# Fitting a nanobody to a bacterial YdhG-like protein

The surface this nanobody covers on its target, a bacterial YdhG-like domain-containing protein, spans several strands, their neighboring loops and the end of a helix. It presents aromatic and aliphatic side chains alongside serines, charged groups and exposed backbone.

Target sequence: MTSPAHQAIIDKIDPQKRQEIQQLHDLITSIVPDWEQWETKGIMGWGRYSYQGSSKACSGEWFHIGLSANKTGLSVYIIPSDENGMLPEQAKDKLGVASIGKSCIRTKSITKLNLPELEKLLKQAKSIIDS

Starting nanobody: EVQLVESGGGLVQPGGSLRLSCAASGVTYNPIRMGWFRQAPGKGREFVATHHDYGNSQRTNYADSVKGRFTISRDNAGNSVYLQMNSLRAEDTAVYYCLFQVIDPESLGRVYDYWGQGTQVTVSS

Predicted structure:
């Protein structure tokens, strides 16, 4: 189910990308249906937690899984890490045609992603947080 | 700019204990993973312990070689991470480095690694 906060972002995304964003949104939501949907910095977030930085001005809230789109592509963010580090960078050779950062998977189209591997990472992130 | 300062290293006999501290200064946002790595002479940097913080979900991980002897902990108020090292052995001799992995929400959630300059631990009879 798509929250009003996420729907508002989806409605503003370029029509050519909405189907792919909706597909990713459905995948993430199916894996973490009980996590709060919210947004920050134009990113659709699943899960909300508070963090404390070096000062109150550097403190705030963040998500465990994020999804965004811009004119050049789609970004999936996976924040939870295991003993070996951030999950996206550990799977960089397995995710298909994507630009892989430490916590971010960027691609021009979901057709270029290894969706089974992405699903595996999302389930791993769920397990890290919910267990 | 974030700066990390390690302290608490030194010379200790086998079986002894040391407590390492790492204090972060500067603008630090979301430090999601903090930890300790070490490098013995002529070897690569190896993982020792990490603390992961997702608000209500916190986890620690240890290298097998230090499990049961080392304990990582964090002081949220001071942006500091600690390593209590007990039952030290000669093979624990290394330079110990702290790591903060930080998410910067102002840079679209970009992750940055910050490393300290290291503190020497020497375990010798």
């Amino acid at each position: 189910m798509t929250s009003p906060a996420h729907q508002a972002i989806i409605d503003k995304i370029d029509p050519q990308k909405r189907q792919e964003i909706q597909q990713l949104h459905d995948l993430i939501t199916s894996i973490v249906p009980d996590w709060e949907q919210w947004e920050t910095k134009g990113i659709m977030g699943w899960g909300r937690y508070s963090y404390q930085g070096s000062s109150k001005a550097c403190s705030g809230e963040w998500f465990h899984i994020g999804l965004s789109a811009n004119k050049t592509g789609l970004s999936v963010y996976i924040i939870p890490s295991d003993e070996n580090g951030m999950l996206p960078e550990q799977a960089k050779d397995k995710l298909g045609v994507a630009s892989i950062g430490k916590s971010c998977i960027r691609t021009k189209s979901i057709t270029k992603l290894n969706l089974p591997e992405l699903e595996k990472l999302l389930k791993q992130a769920k397990s890290i947080i919910d267990s | 700019e974030v700066q990390l300062v390690e302290s608490g290293g030194g010379l200790v006999q086998p079986g002894g204990s040391l407590r390492l501290s790492c204090a972060a200064s500067g603008v630090t946002y979301n430090p999601i993973r903090m930890g300790w790595f070490r490098q013995a002479p002529g070897k690569g940097r190896e993982f020792v312990a990490t603390h992961h913080d997702y608000g209500n979900s916190q986890r620690t991980n240890y290298a097998d070689s230090v499990k049961g002897r080392f304990t990582i902990s964090r002081d949220n108020a001071g942006n500091s991470v600690y390593l209590q090292m007990n039952s030290l052995r000669a093979e624990d001799t290394a330079v110990y480095y702290c790591l903060f992995q930080v998410i910067d929400p102002e840079s679209l959630g970009r992750v940055y690694d910050y490393w300290g300059q290291g503190t020497q631990v020497t375990v010798s009879s």

Residues are numbered sequentially along each chain, without an antibody numbering scheme, and the nanobody's binding loops are called CDR1, CDR2 and CDR3. In each trial, a script mutated the working design, meaning the best design so far. Nothing was measured in the lab: structures were predicted, and each outcome reflects a computed assessment of the interface.

## 1. Tyr54Arg, Gln101Trp and Ile103Leu

Together, Tyr54Arg, Gln101Trp and Ile103Leu were predicted to diminish binding. In CDR2, Tyr54 had rested against the target's Ile79, Pro80 and Ile129 and hydrogen-bonded to its Ser81. Arginine traded all that for contact with target Ile128. In CDR3, Trp101 reached target Gly85 and Met86, while Leu103 kept isoleucine's partners. Losing the tyrosine seemed the likeliest cost, and the starting design stayed.

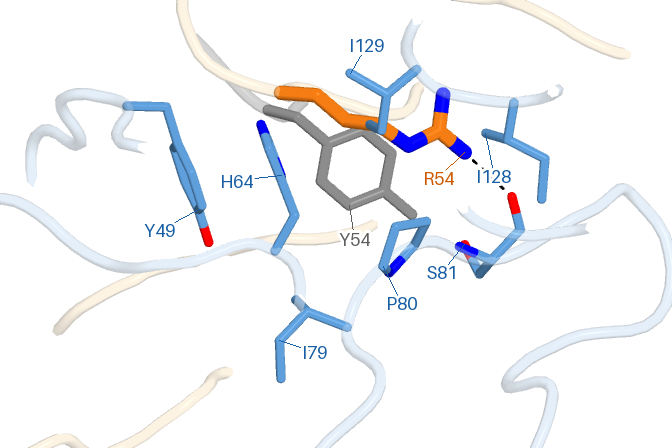
Tyr54Arg, with the old side chain in gray, the new one in orange and target residues including Ile79, Ser81 and Ile128 in blue. Throughout, dashed lines are the polar contacts of just the one model drawn; the text follows the consensus of the predictions, so the two can differ.

## 2. Asn30Gly and Glu106Ala

Asn30Gly with Glu106Ala gave a far poorer predicted binder and was discarded. Asn30 in CDR1 had lain against the target's Tyr49 and Tyr51, hydrogen-bonding to the former, and Glu106 in CDR3 had formed a salt bridge with target Lys41. Neither replacement can supply those polar interactions, but the variant could not be placed reliably enough to inspect.

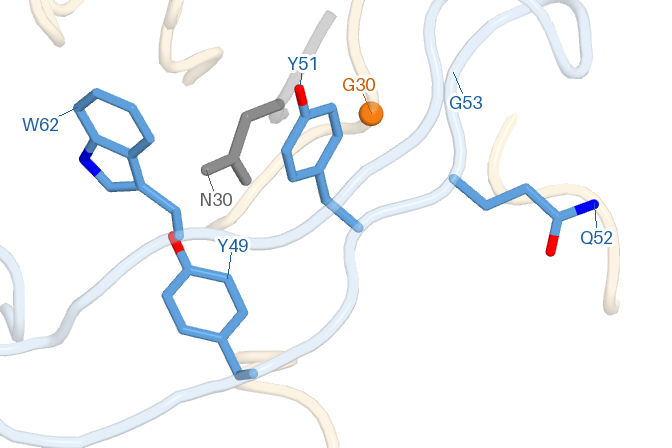
Asn30Gly beside target Tyr49, Tyr51 and Gln52.

## 3. Tyr29Asp and Glu106Asp

Tyr29Asp and Glu106Asp left predicted binding essentially unchanged and were not adopted. Asp29 in CDR1 kept tyrosine's contact with target Cys58 and added hydrogen bonds to the target's Tyr51 and Gly53 backbone. The shorter Asp106 still reached target Lys41. The extra hydrogen bonds brought no evident net gain.

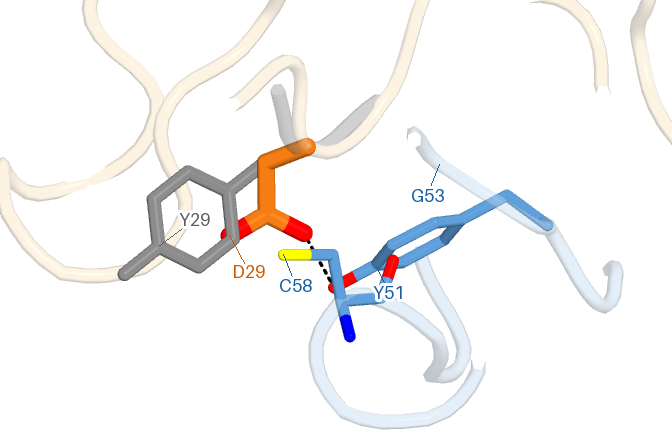
Tyr29Asp with target Tyr51, Gly53 and Cys58.

## 4. Asn30Thr, Tyr54Phe and Arg59Met

With Asn30Thr, Tyr54Phe and Arg59Met, the modelled interface deteriorated sharply. Phe54 preserved the ring's packing but, lacking a hydroxyl, lost the hydrogen bonds to target Ser81. Thr30 shifted from the target's tyrosines to its Gln52, and Met59 in CDR2 only grazed target Ile128, where arginine had rested. Any of these could have contributed, and none was kept.

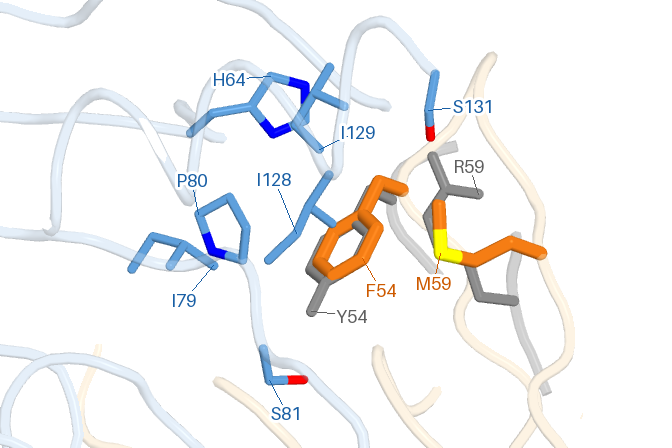
Tyr54Phe and Arg59Met near target Pro80, Ser81, Ile128 and Ile129.

## 5. His52Arg and Ile103Leu

His52Arg and Ile103Leu were predicted to boost binding, and both entered the working design. His52 in CDR2 had hydrogen-bonded to target Ser81. The longer arginine bonded to that residue's backbone and extended to target Asp82, whose negative charge may suit it. Leu103, like isoleucine, sat against target Trp62 and Ile79. CDR1 also rearranged, with Asn30 moving toward target Gln52, so the gain had no single clear source.

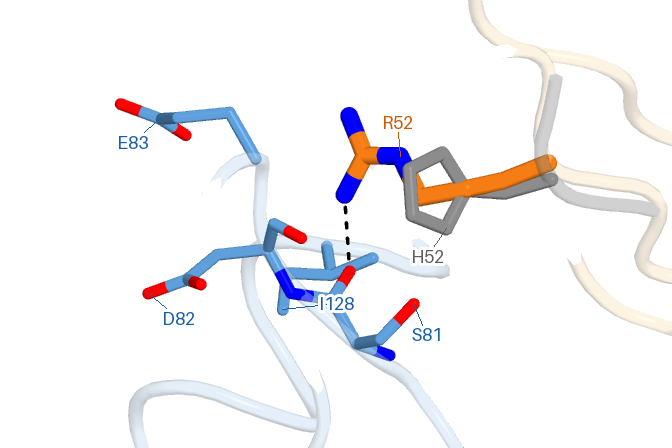
His52Arg alongside target Ser81, Asp82 and Glu83.

## 6. Tyr54Ser, Arg59Ser and Pro105Leu

The combination of Tyr54Ser, Arg59Ser and Pro105Leu came out far behind in the prediction and was dropped. In the working design, Tyr54 engaged target Ser81 and nearby nonpolar residues, Arg59 bonded to the backbone of target Ile128 and Ser131, and Pro105 in CDR3 touched target Tyr51 and Trp62. The serines were probably too short to do the same jobs, though no trustworthy structure emerged to confirm it.

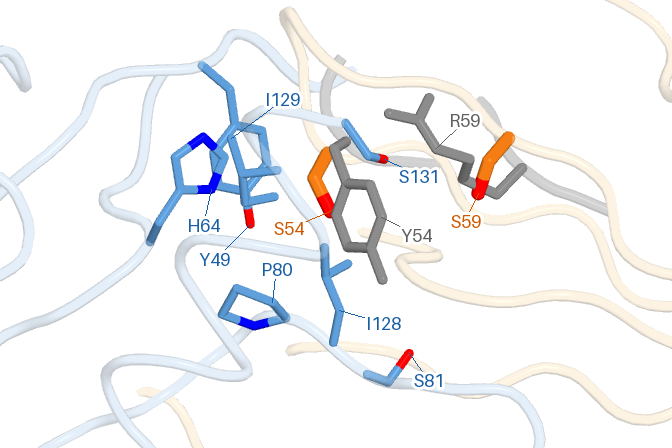
Tyr54Ser and Arg59Ser with target Ser81, Ile128, Ile129 and Ser131.

## 7. Asn30Asp, Pro31Ile and Pro105Val

Asn30Asp, Pro31Ile and Pro105Val were predicted to diminish binding greatly, so the working design stood. Asn30 had paired with the target's Gln52 backbone and Pro105 had met the target's aromatic rings, while Pro31 in CDR1 had no consistent partner. Replacing prolines can loosen loops, but the variant's position on the target was too uncertain for contacts to explain the result.

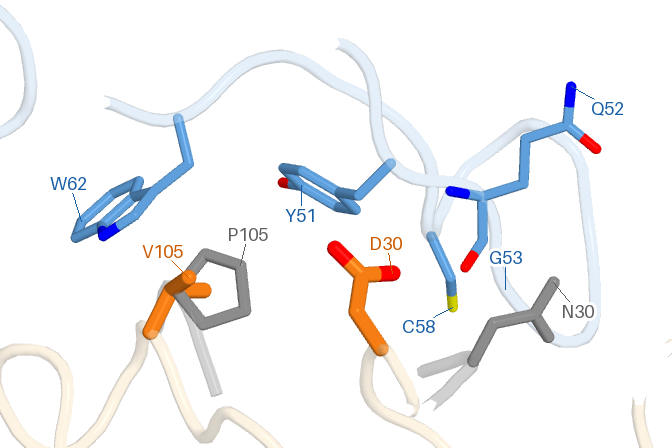
Pro105Val and Asn30Asp, overlaid on the earlier design's pose, near target Tyr51, Gln52 and Trp62.

## 8. Thr28Ser, Arg33Ser and Gly55Ile

Thr28Ser, Arg33Ser and Gly55Ile made a much poorer predicted binder, with no dependable binding geometry, and were set aside. In CDR1, Thr28 had contacted target Ser54 and Cys58, and Arg33 had bonded to the target's Glu83 backbone. Gly55 in CDR2 had just brushed target Tyr49 and Ser50. Lost reach from the serines and crowding by isoleucine were both plausible causes.

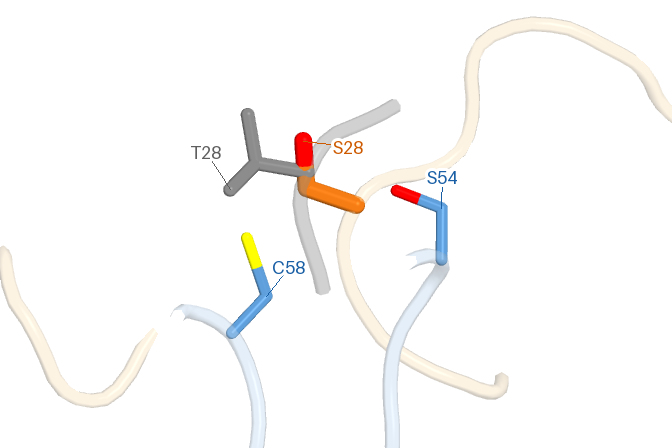
Thr28Ser next to target Ser54 and Cys58.

## 9. Tyr29Phe, Asn30Asp and Pro105Val

After Tyr29Phe, Asn30Asp and Pro105Val, the modelled interface deteriorated. Each position kept its partners, and Val105 also touched target Lys41. Elsewhere, despite some added CDR3 contacts, the binder's Glu106 lost its salt bridge to that lysine, and its Asp113 approached the similarly charged target Glu89. Those electrostatic changes may explain the decline. The variant was not kept.

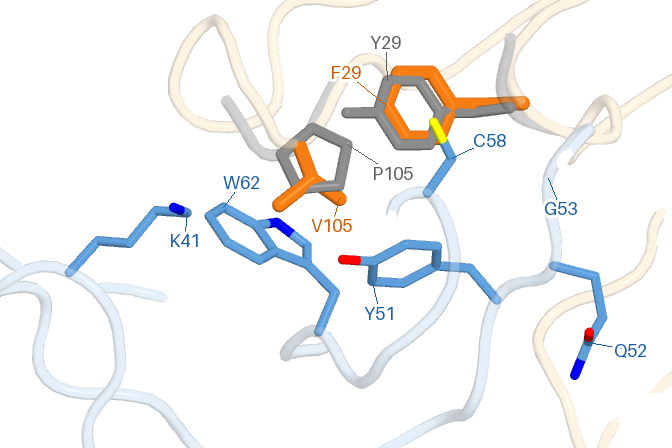
Tyr29Phe and Pro105Val among target Lys41, Tyr51, Cys58 and Trp62.

## 10. Ile32Met, Tyr54Gln and Pro105Thr

Ile32Met, Tyr54Gln and Pro105Thr came out behind in the prediction and went no further. Met32 in CDR1 retained target Met86 and added target Ile79, while Thr105 gained a hydrogen bond to target Tyr51. Gln54 preserved the bonds to target Ser81 but lost the target's Ile128 and Ile129. Read with trial 4, this suggested that position 54 benefits from both a ring and a polar tip, although neither trial isolated it.

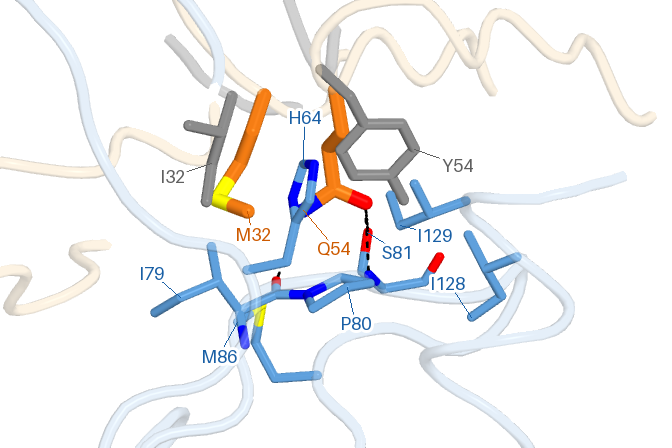
Tyr54Gln and Ile32Met with target Ile79, Pro80, Ser81 and Met86.

## 11. Pro31Ile, Ser57Ile and Pro105Val

With Pro31Ile, Ser57Ile and Pro105Val, the modelled interface improved, and all three were carried forward. Ile57 in CDR2 found a nonpolar partner in target Ile129, where serine had made no lasting contact. Val105 stayed on target Tyr51 and Trp62. Ile31 had no regular partner, but neighboring CDR1 residues gained hydrogen bonds to target Gly53 and Ser54 while giving up other contacts, perhaps because removing proline let the loop resettle.

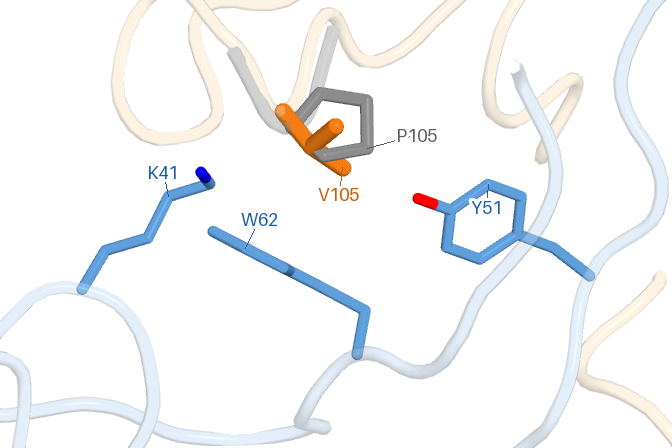
Pro105Val beside target Lys41, Tyr51 and Trp62.

## 12. Tyr29Arg, Asn30Asp and Asp53Ser

Tyr29Arg, Asn30Asp and Asp53Ser produced a better predicted binder, which became the working design. Arg29 still touched target Cys58 but lost a backbone bond to target Gly53. Asp30 reproduced asparagine's contacts with target Tyr49 and Tyr51, and position 53 in CDR2 remained without a stable partner. These contacts did not explain the gain. The design now held every mutation from trial 7, a sign of how much the surrounding sequence mattered.

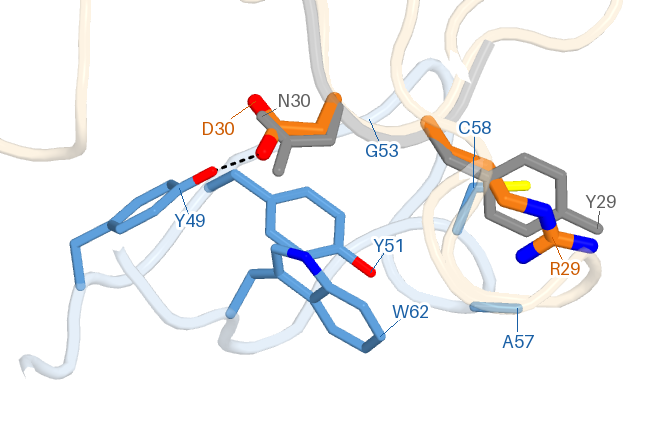
Asn30Asp and Tyr29Arg near target Tyr49, Tyr51 and Cys58.

## 13. Arg29Phe, Leu103Ile and Val105Pro

Arg29Phe plus the reversions Leu103Ile and Val105Pro fell far behind in the prediction and was rejected. Phe29 still met target Cys58, and both CDR3 residues kept their partners around target Trp62. The contacts therefore left the drop unexplained, though altered charge, side-chain fit or loop shape could have played a part.

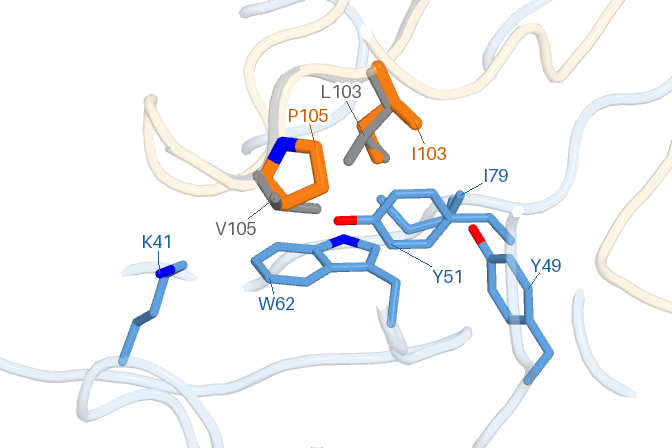
Val105Pro and Leu103Ile with target Tyr51, Trp62 and Ile79.

## 14. Arg29Tyr and Arg52His

Restoring starting residues through Arg29Tyr and Arg52His was predicted to diminish binding substantially. Tyr29 kept target Cys58, and His52 still bonded to target Ser81, though no longer to its backbone. The binder's Asp30 also lost its packing against target Tyr49. The backbone bond or the removed positive charges may have mattered, and both arginines were retained.

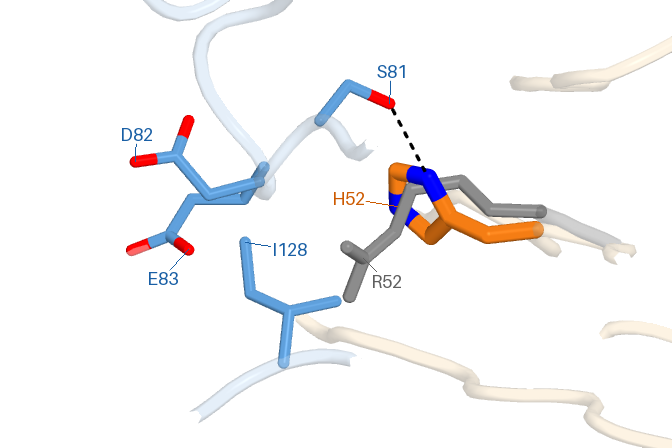
Arg52His next to target Ser81, Asp82 and Glu83.

## 15. Thr50Arg, Arg59Thr and Gln101Leu

Thr50Arg, Arg59Thr and Gln101Leu made the modelled interface deteriorate severely and were discarded. Arg59 had hydrogen-bonded to the backbone of target Ile128, Ile129 and Ser131, which the short threonine apparently could not reach. Leu101 lost glutamine's contact with target Met86, and Arg50 in CDR2, like threonine, only skimmed target Glu83. The binder's unchanged Tyr54 also lost its bonds to target Ser81.

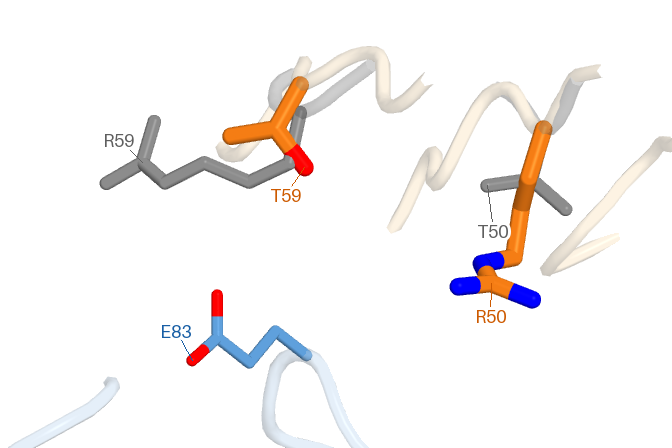
Arg59Thr and Thr50Arg with target Glu83, the old binder overlaid on the new pose.

## 16. Arg29Gly, Arg52Thr and Leu103Ile

The variant carrying Arg29Gly, Arg52Thr and Leu103Ile was a far poorer predicted binder and was not adopted. Gly29 and Thr52 scarcely reached their respective target partners, Cys58 and Ser81, while Ile103 kept leucine's contacts. The binder's Thr28 also lost its bonds to target Ser54, and its Tyr54 let go of the target's Ser81 backbone. Removing the long side chains may have unsettled both CDR1 and CDR2.

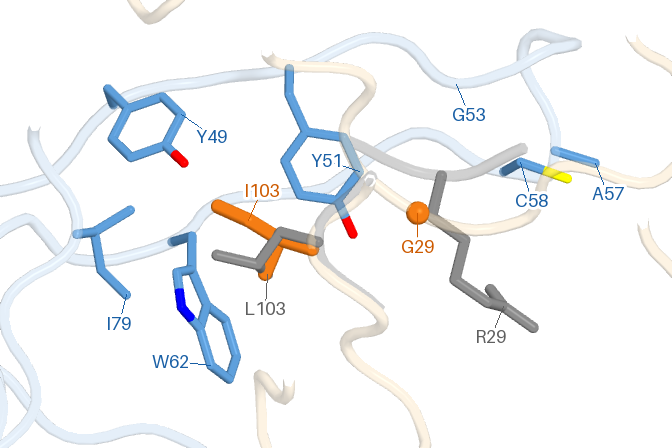
Leu103Ile and Arg29Gly among target Tyr51, Cys58, Trp62 and Ile79.

## The resulting design

The best design came from trial 12 and was a far better predicted binder than the start. It carried Tyr29Arg, Asn30Asp, Pro31Ile, His52Arg, Asp53Ser, Ser57Ile, Ile103Leu and Pro105Val. Its interface was modelled with confidence, although Ile57 no longer made a steady contact.

Final sequence: EVQLVESGGGLVQPGGSLRLSCAASGVTRDIIRMGWFRQAPGKGREFVATHRSYGNIQRTNYADSVKGRFTISRDNAGNSVYLQMNSLRAEDTAVYYCLFQVLDVESLGRVYDYWGQGTQVTVSS

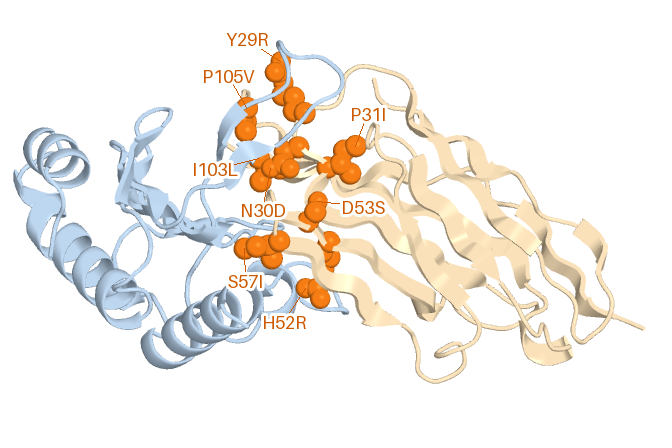
The whole final complex, with the target in pale blue, the binder in pale orange and side chains that differ from the start as orange spheres.

## What this target wants from a binder

Because mutations always came in groups, preferences at single positions are inferences. In CDR2, the predictions favor large side chains that hydrogen-bond to the target's backbone. Tyr54 did so at target Ser81 while its ring lay against target Ile79, Pro80 and Ile129. Arg52 reached the same serine, and Arg59 held the target's C-terminal end.

In CDR3, they favor aliphatic residues, here Leu103 and Val105, on the patch formed by target Tyr51, Trp62 and Ile79. Acids at binder positions 106 and 113 paired with target Lys41 and Lys102, and Gln101 joined Ile32 of CDR1 against target Met86.

Elsewhere in CDR1, they favor Thr28's backbone bonded to target Ser54 and a small polar residue, Asp30 or Asn30 depending on context, against target Tyr49 and Tyr51. Binder position 29 met target Cys58 with varied side chains, but every set that replaced Arg29 fell far behind.

The predictions argue against removing the ring or hydroxyl of the binder's Tyr54, shortening its Arg52 or Arg59, or sacrificing the salt bridge to target Lys41. They also caution against judging by contacts alone, since designs with nearly identical partners differed greatly in predicted binding.